# Fitting a nanobody to a phage P1-related protein

The surface this nanobody covers on its target, a bacterial phage P1-related protein, is a patch where a proline-rich loop runs beside helices bearing both nonpolar and charged side chains. All structures and binding outcomes here are computed, and none has been measured.

Target sequence: MATNMADNNWLPPIMPCADLNDWQRYEDILYKVYLDDLFHNPPKYLGMVVKTKYHPPYKNKAYSFWHLTHEGKIEDQRTPDLRRCERLCWVKPIINHHQDLMCWVRPDKNNRHYIWHKNEKYLIVLQPIKDFYLLVTAYQISEVWRAERYTQEAERYA

Starting nanobody: QVQLVESGGGSVQAGGSLRLSCVASGDAHRIVTNGWFRQAPGKEREGVAALIRRAGITYYADSVKGRFTVSLDNAKNTVYLQMNSLKPEDTALYYCAAVLAVALGWTNPELYAYWGQGTQVTVSA

This is the structural model for those sequences.
Amino acid sequence: MATNMADNNWLPPIMPCADLNDWQRYEDILYKVYLDDLFHNPPKYLGMVVKTKYHPPYKNKAYSFWHLTHEGKIEDQRTPDLRRCERLCWVKPIINHHQDLMCWVRPDKNNRHYIWHKNEKYLIVLQPIKDFYLLVTAYQISEVWRAERYTQEAERYA
Amino acid sequence: QVQLVESGGGSVQAGGSLRLSCVASGDAHRIVTNGWFRQAPGKEREGVAALIRRAGITYYADSVKGRFTVSLDNAKNTVYLQMNSLKPEDTALYYCAAVLAVALGWTNPELYAYWGQGTQVTVSA
């Protein structure tokens, strides 16, 4: 039985940018965190590695990095999502601690796996692929009603 | 709200070593960037070293590179400054500093929200 009342001792602090005038260097720091956590030493979920998507790259950084840190669909029109940027360092720890969190499989053709940190309203979506999981998305839910619906879904499919 | 307390200062002859400690309490787990600063009498406070904890990236002023090393003992909420091959020019009041954000302008004291009271280092010829 996983509970969100388990303490957050394993969740690292968020990493805001102290001076937005240093944005490009901040983005490079985030990419180092992305590479360290999600490429070089990826987490495991249910005994299999969790992978991210490199192609198509933009400005020599992986597709999944932009998806995890920015809003928008077109790369040169994406805008930074500061809340996603600050929490990029949460993705690996949350996946590694999925046994302490609400997890479920949505019964659809993709059988996607959801990991829900209720207290922080943080959602991770994984797609099973042959012998690994693909990280589809990860972000904090801002709307209380959407967060409540994820909690209800977790309870329904637990 | 973070509180920082430095220790480990003292007097040493040139060529000697000292290790400064900075113990953090309160919301210490939220610290993202640690900095070490120093101020000699009549001079402006200058950045000595910095650590961006999660990324594991360290920065050093050119005057101390190769001689000073910053490190973190996360379990003790303590940041260290190992100072080797000390010179009379290293004589100063040393401060530890912290902020809950990535401070890439690490030498700018305005980016740091929390400061210790300082510990004196005196290096005699």

Numbering runs sequentially along each chain, without an antibody numbering scheme. Every replacement is made in the nanobody's binding loops (CDRs), and each design is compared with the parent sequence, the best one so far.

## V102L and L104W

Problem: What happens when CDR3 takes both V102L and L104W?

Solution: Predicted affinity decreases sharply, and the parent sequence stays. Val102 lies against the target's Met15, Tyr26 and Ile29, with backbone hydrogen bonds to Pro16 and Ala18, while Leu104 contacts Asp22, Arg25, Tyr26 and Ile29. The new design has no reliably modelled position on the target. Crowding is plausible, but either replacement could be responsible.

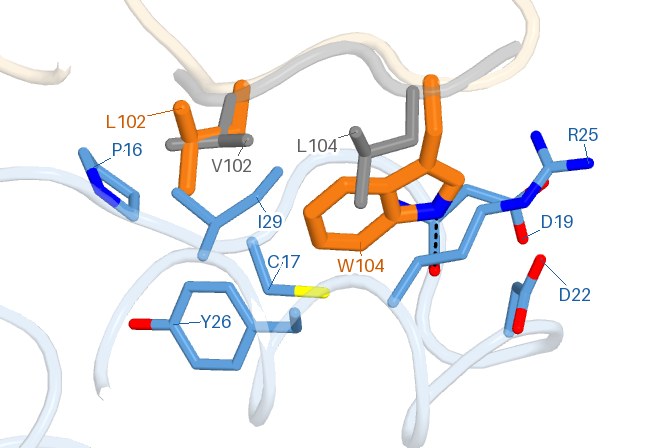
V102L and L104W near the target's Pro16, Arg25, Tyr26 and Ile29, with old side chains gray, new ones orange and target residues blue. These views use one predicted model apiece and draw its polar contacts as dashes; the text counts only contacts that most of the models share.

## A55Q and I57E

Problem: How does CDR2 respond to the polar pair A55Q and I57E?

Solution: Predicted binding is weaker, so neither is kept. Gln55 touches the target's Ile29, Lys32 and Val33 but lacks Ala55's backbone hydrogen bond to Lys32. Glu57 still meets Ile29 and trades isoleucine's packing against Lys32 for a salt bridge. Polar groups may be costly on this largely nonpolar face.

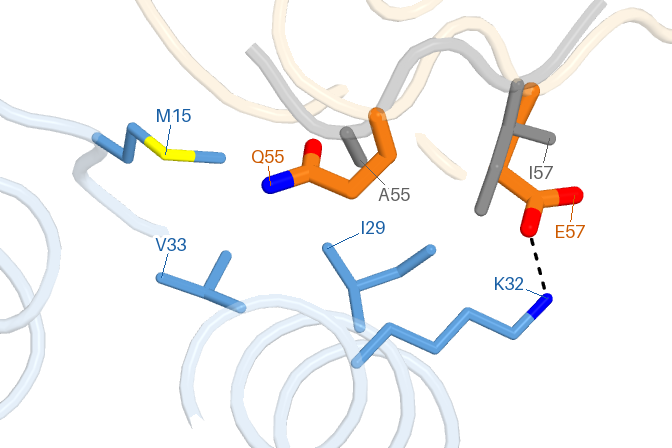
A55Q and I57E beside the target's Ile29, Lys32 and Val33.

## L100W

Problem: What does the larger ring of L100W do in CDR3?

Solution: Computed binding is essentially unchanged, and Leu100 remains. Leucine and tryptophan both only graze the target's Pro16, so the added bulk finds no new partner.

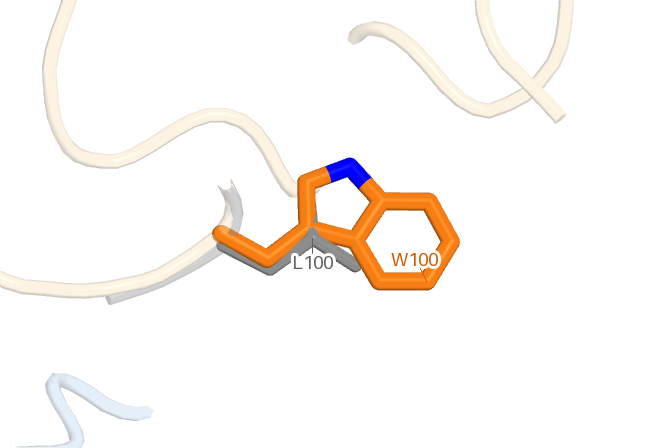
L100W, with no target residue near enough to be drawn.

## Y59N

Problem: What follows from shrinking a CDR2 side chain with Y59N?

Solution: The replacement is predicted to impair binding and is dropped. Tyr59 brushes the target's Ile29, whereas Asn59 makes no lasting contact. So faint a contact does not readily explain the loss.

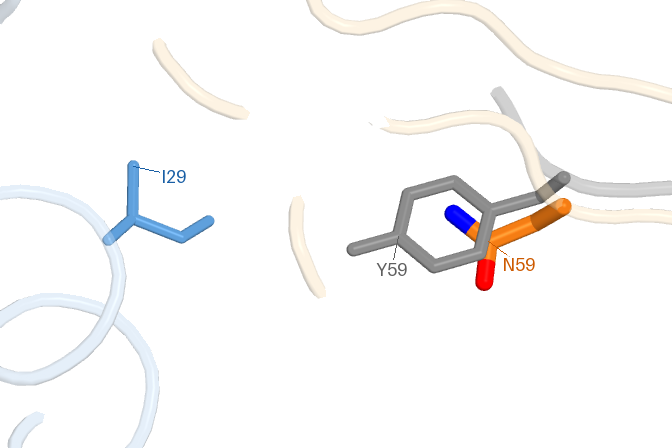
Y59N near the target's Ile29.

## V102L and L104K

Problem: How does V102L fare alongside L104K in CDR3?

Solution: Computed binding goes down steeply, leaving the parent sequence in place. The contacts of Val102 and Leu104 again give way to an uncertain binding position. Both designs containing Leu102 behave this way, casting suspicion on its shape, though it is never tested alone.

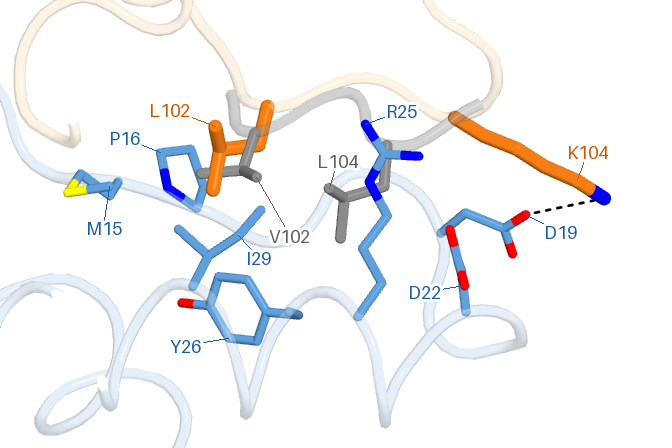
V102L and L104K near the target's Met15, Asp22, Arg25 and Tyr26.

## H29R

Problem: What is the effect of H29R in CDR1?

Solution: Predicted affinity holds steady, and His29 stays. Histidine skims the target's Pro13. The longer arginine also reaches Asn9 and Leu11, but only lightly.

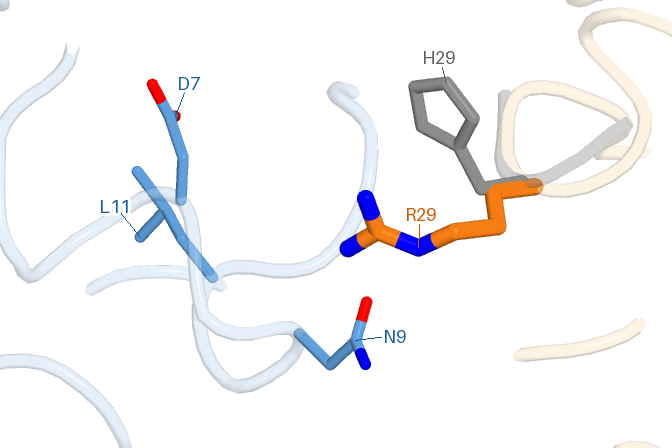
H29R near the target's Asp7, Asn9 and Leu11.

## A101M

Problem: What comes of lengthening a CDR3 side chain with A101M?

Solution: Predicted binding is about the same, so Ala101 is retained. Methionine rests against the target's Pro16 and Ala18 just as alanine does, while the nanobody's Val32 loses its packing against the target's Met15.

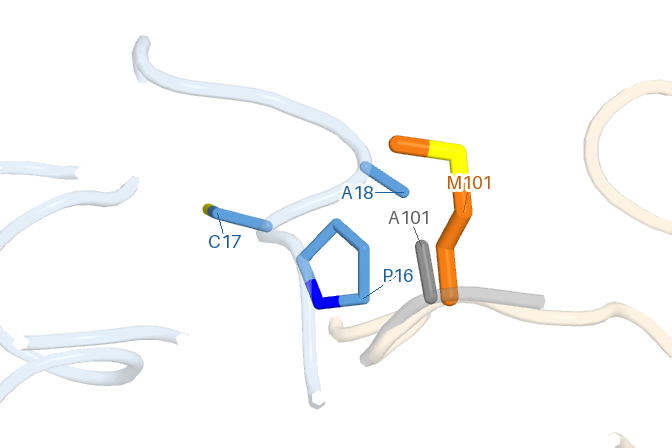
A101M beside the target's Pro16, Cys17 and Ala18.

## I31M and R54N

Problem: How do I31M in CDR1 and R54N in CDR2 act together?

Solution: Computed binding hardly moves, and neither is adopted. Residue 31 remains at the fringe of the target's Pro13. Asn54 keeps contact with Met15 but gives up Arg54's salt bridge to Asp37, along with its packing and hydrogen bond at Cys89. Those arginine contacts may be worth less than they appear, unless Met31 compensates.

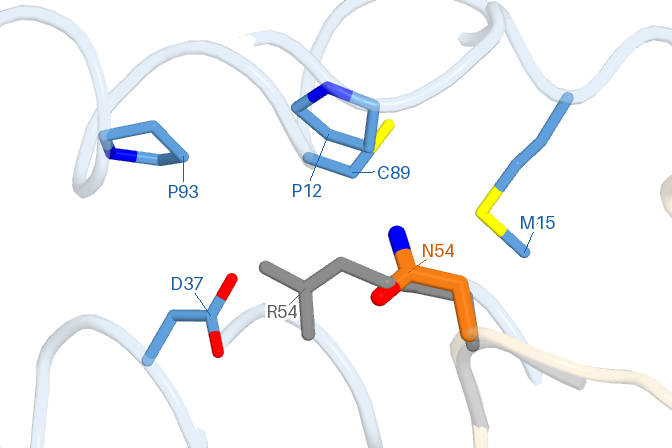
R54N near the target's Met15, Asp37 and Cys89.

## G105D

Problem: What happens when G105D puts an acidic side chain in CDR3?

Solution: Predicted affinity increases, and this design becomes the parent sequence. Gly105 lies loosely near the target's Asp22 and Arg25, whereas Asp105 makes a backbone hydrogen bond to Asp19. Neighboring Leu104 leaves Ile29, meets Cys17 and Asp19, and also hydrogen-bonds to Asp19. Replacing flexible glycine may help settle the loop.

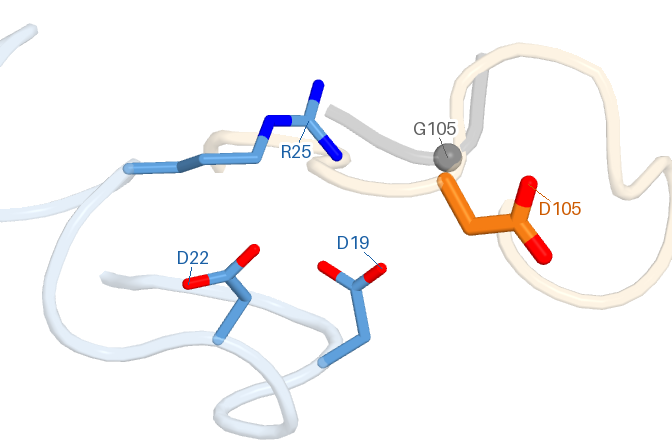
G105D near the target's Asp19, Asp22 and Arg25.

## V32H and A55L

Problem: What results from combining V32H in CDR1 with A55L in CDR2?

Solution: Predicted binding is much weaker, and both are discarded. His32 turns valine's light touch on the target's Ile14 and Met15 into packing, with a hydrogen bond to Ile14's backbone. Leu55 meets Ile29, Lys32 and Val33 but loses the backbone hydrogen bond to Lys32. The nanobody's Arg54 also leaves Cys89, and its Asp105 sits near the like-charged Asp19. The larger side chains may shift the whole nanobody.

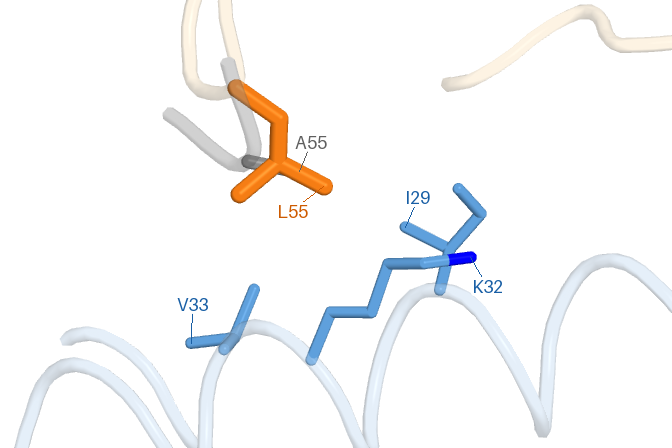
A55L beside the target's Ile29, Lys32 and Val33.

## V102I

Problem: What does the extra carbon of V102I do in CDR3?

Solution: Predicted affinity stays level, so the parent sequence keeps valine. Isoleucine preserves the packing against the target's Met15 and Tyr26 and the backbone bonds to Pro16 and Ala18, adding contact with Cys17 and Ile29. Like valine, it branches next to the backbone, which may explain why it is tolerated.

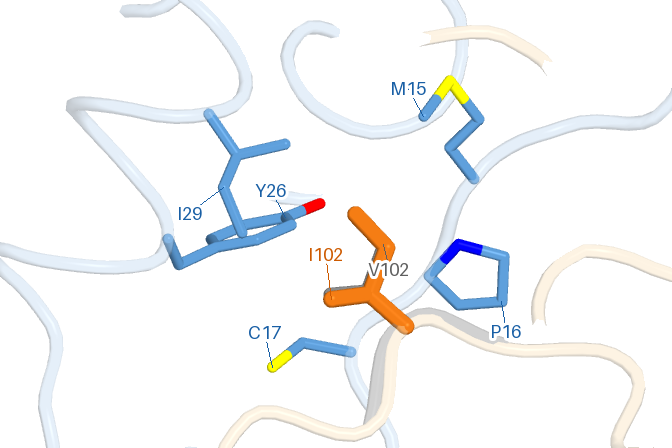
V102I among the target's Met15, Cys17, Tyr26 and Ile29.

## R54Y

Problem: How does exchanging charge for an aromatic ring, R54Y, affect CDR2?

Solution: The replacement is predicted to improve binding and joins G105D in the parent sequence. Tyr54 trades arginine's salt bridge with the target's Asp37 for a hydrogen bond, keeps the contacts with Met15 and Cys89, and extends its packing to Pro12, Val33 and Asp37. The ring probably fills this site better than arginine or asparagine. The gain comes although the nanobody's Leu104 and Asp105 lose their bonds to Asp19.

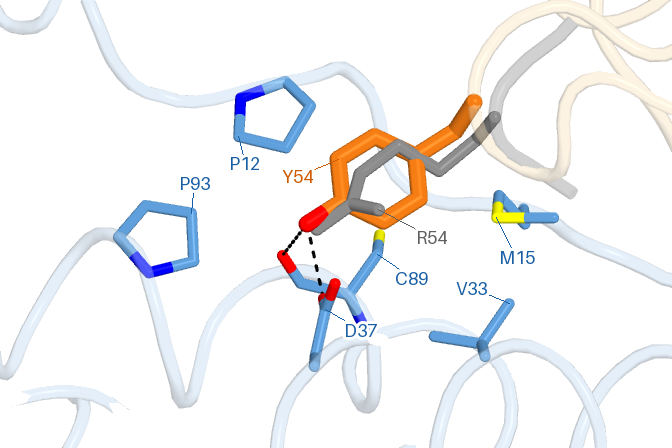
R54Y among the target's Pro12, Met15, Val33, Asp37 and Cys89.

## A55P and A101G

Problem: What happens with A55P in CDR2 and A101G in CDR3?

Solution: Computed binding goes down, and both alanines stay. Pro55 touches the target's Lys32 and Val33 without Ala55's backbone hydrogen bond, while Gly101 largely gives up the packing against Pro16 and Ala18. The nanobody's Tyr54 also loses its hydrogen bond to Cys89. Either replacement could contribute.

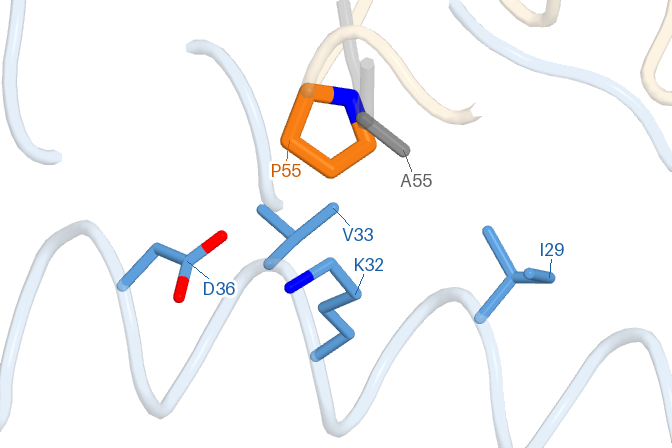
A55P near the target's Lys32, Val33 and Asp36.

## V102I and L104G

Problem: How does V102I fare alongside L104G in CDR3?

Solution: Predicted binding is stronger, and both enter the parent sequence. Ile102 keeps valine's contacts and adds the target's Ile29. Gly104 gives up leucine's broad packing and hydrogen bond to Arg25, while the nanobody's Asp105 gains a salt bridge with Arg25. Removing leucine may make room for that pairing. V102I alone was neutral on an earlier parent sequence, so Gly104 or the combination probably matters.

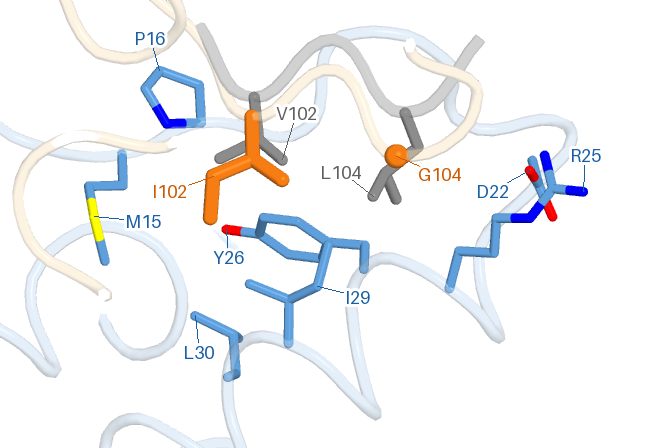
V102I and L104G near the target's Met15, Arg25, Tyr26 and Ile29.

## A103F

Problem: What does adding a ring to CDR3 with A103F do?

Solution: Predicted affinity decreases, so Ala103 remains. Phenylalanine presses against the target's Ala18, which alanine only grazes. However, the nanobody's Asp105 loses its salt bridge to Arg25 and its Leu111 leaves Asp19, suggesting that the ring displaces the loop.

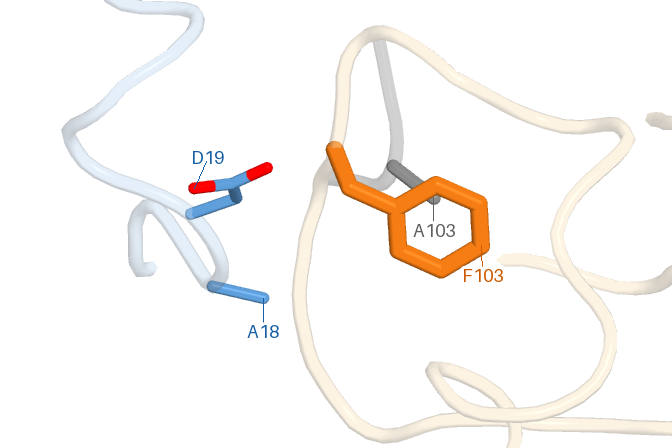
A103F beside the target's Ala18 and Asp19.

## The resulting nanobody

The best design overall carries R54Y, V102I, L104G and G105D. Its predicted binding is far stronger than the starting nanobody's, and its interface is modelled with confidence.

Final nanobody: QVQLVESGGGSVQAGGSLRLSCVASGDAHRIVTNGWFRQAPGKEREGVAALIRYAGITYYADSVKGRFTVSLDNAKNTVYLQMNSLKPEDTALYYCAAVLAIAGDWTNPELYAYWGQGTQVTVSA

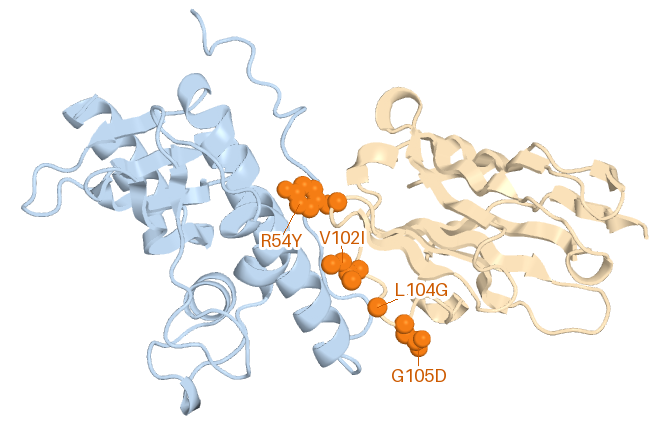
The final complex, with the target pale blue, the nanobody pale orange and side chains that differ from the start as orange spheres.

## What this target wants from a binder

In CDR2, the predictions favor tyrosine at 54, covering the target's Met15 and Val33 while hydrogen-bonding to Asp37 and Cys89. They also favor keeping Ala55, Ile57 and Tyr59 by the helix bearing Ile29 and Lys32.

In CDR3, they favor valine or isoleucine at 102, with its backbone paired to the target's Pro16 and Ala18, and alanine on either side. Isoleucine at 102 with glycine at 104 works well with aspartate at 105, which pairs with the target's Arg25.

Larger side chains at binder positions 29, 100 and 101 bring no predicted gain. The predictions argue against phenylalanine at 103 and, though these are only tested in pairs, against leucine at 102, tryptophan or lysine at 104, histidine at 32, glutamate at 57, glycine at 101, and glutamine, leucine or proline at 55.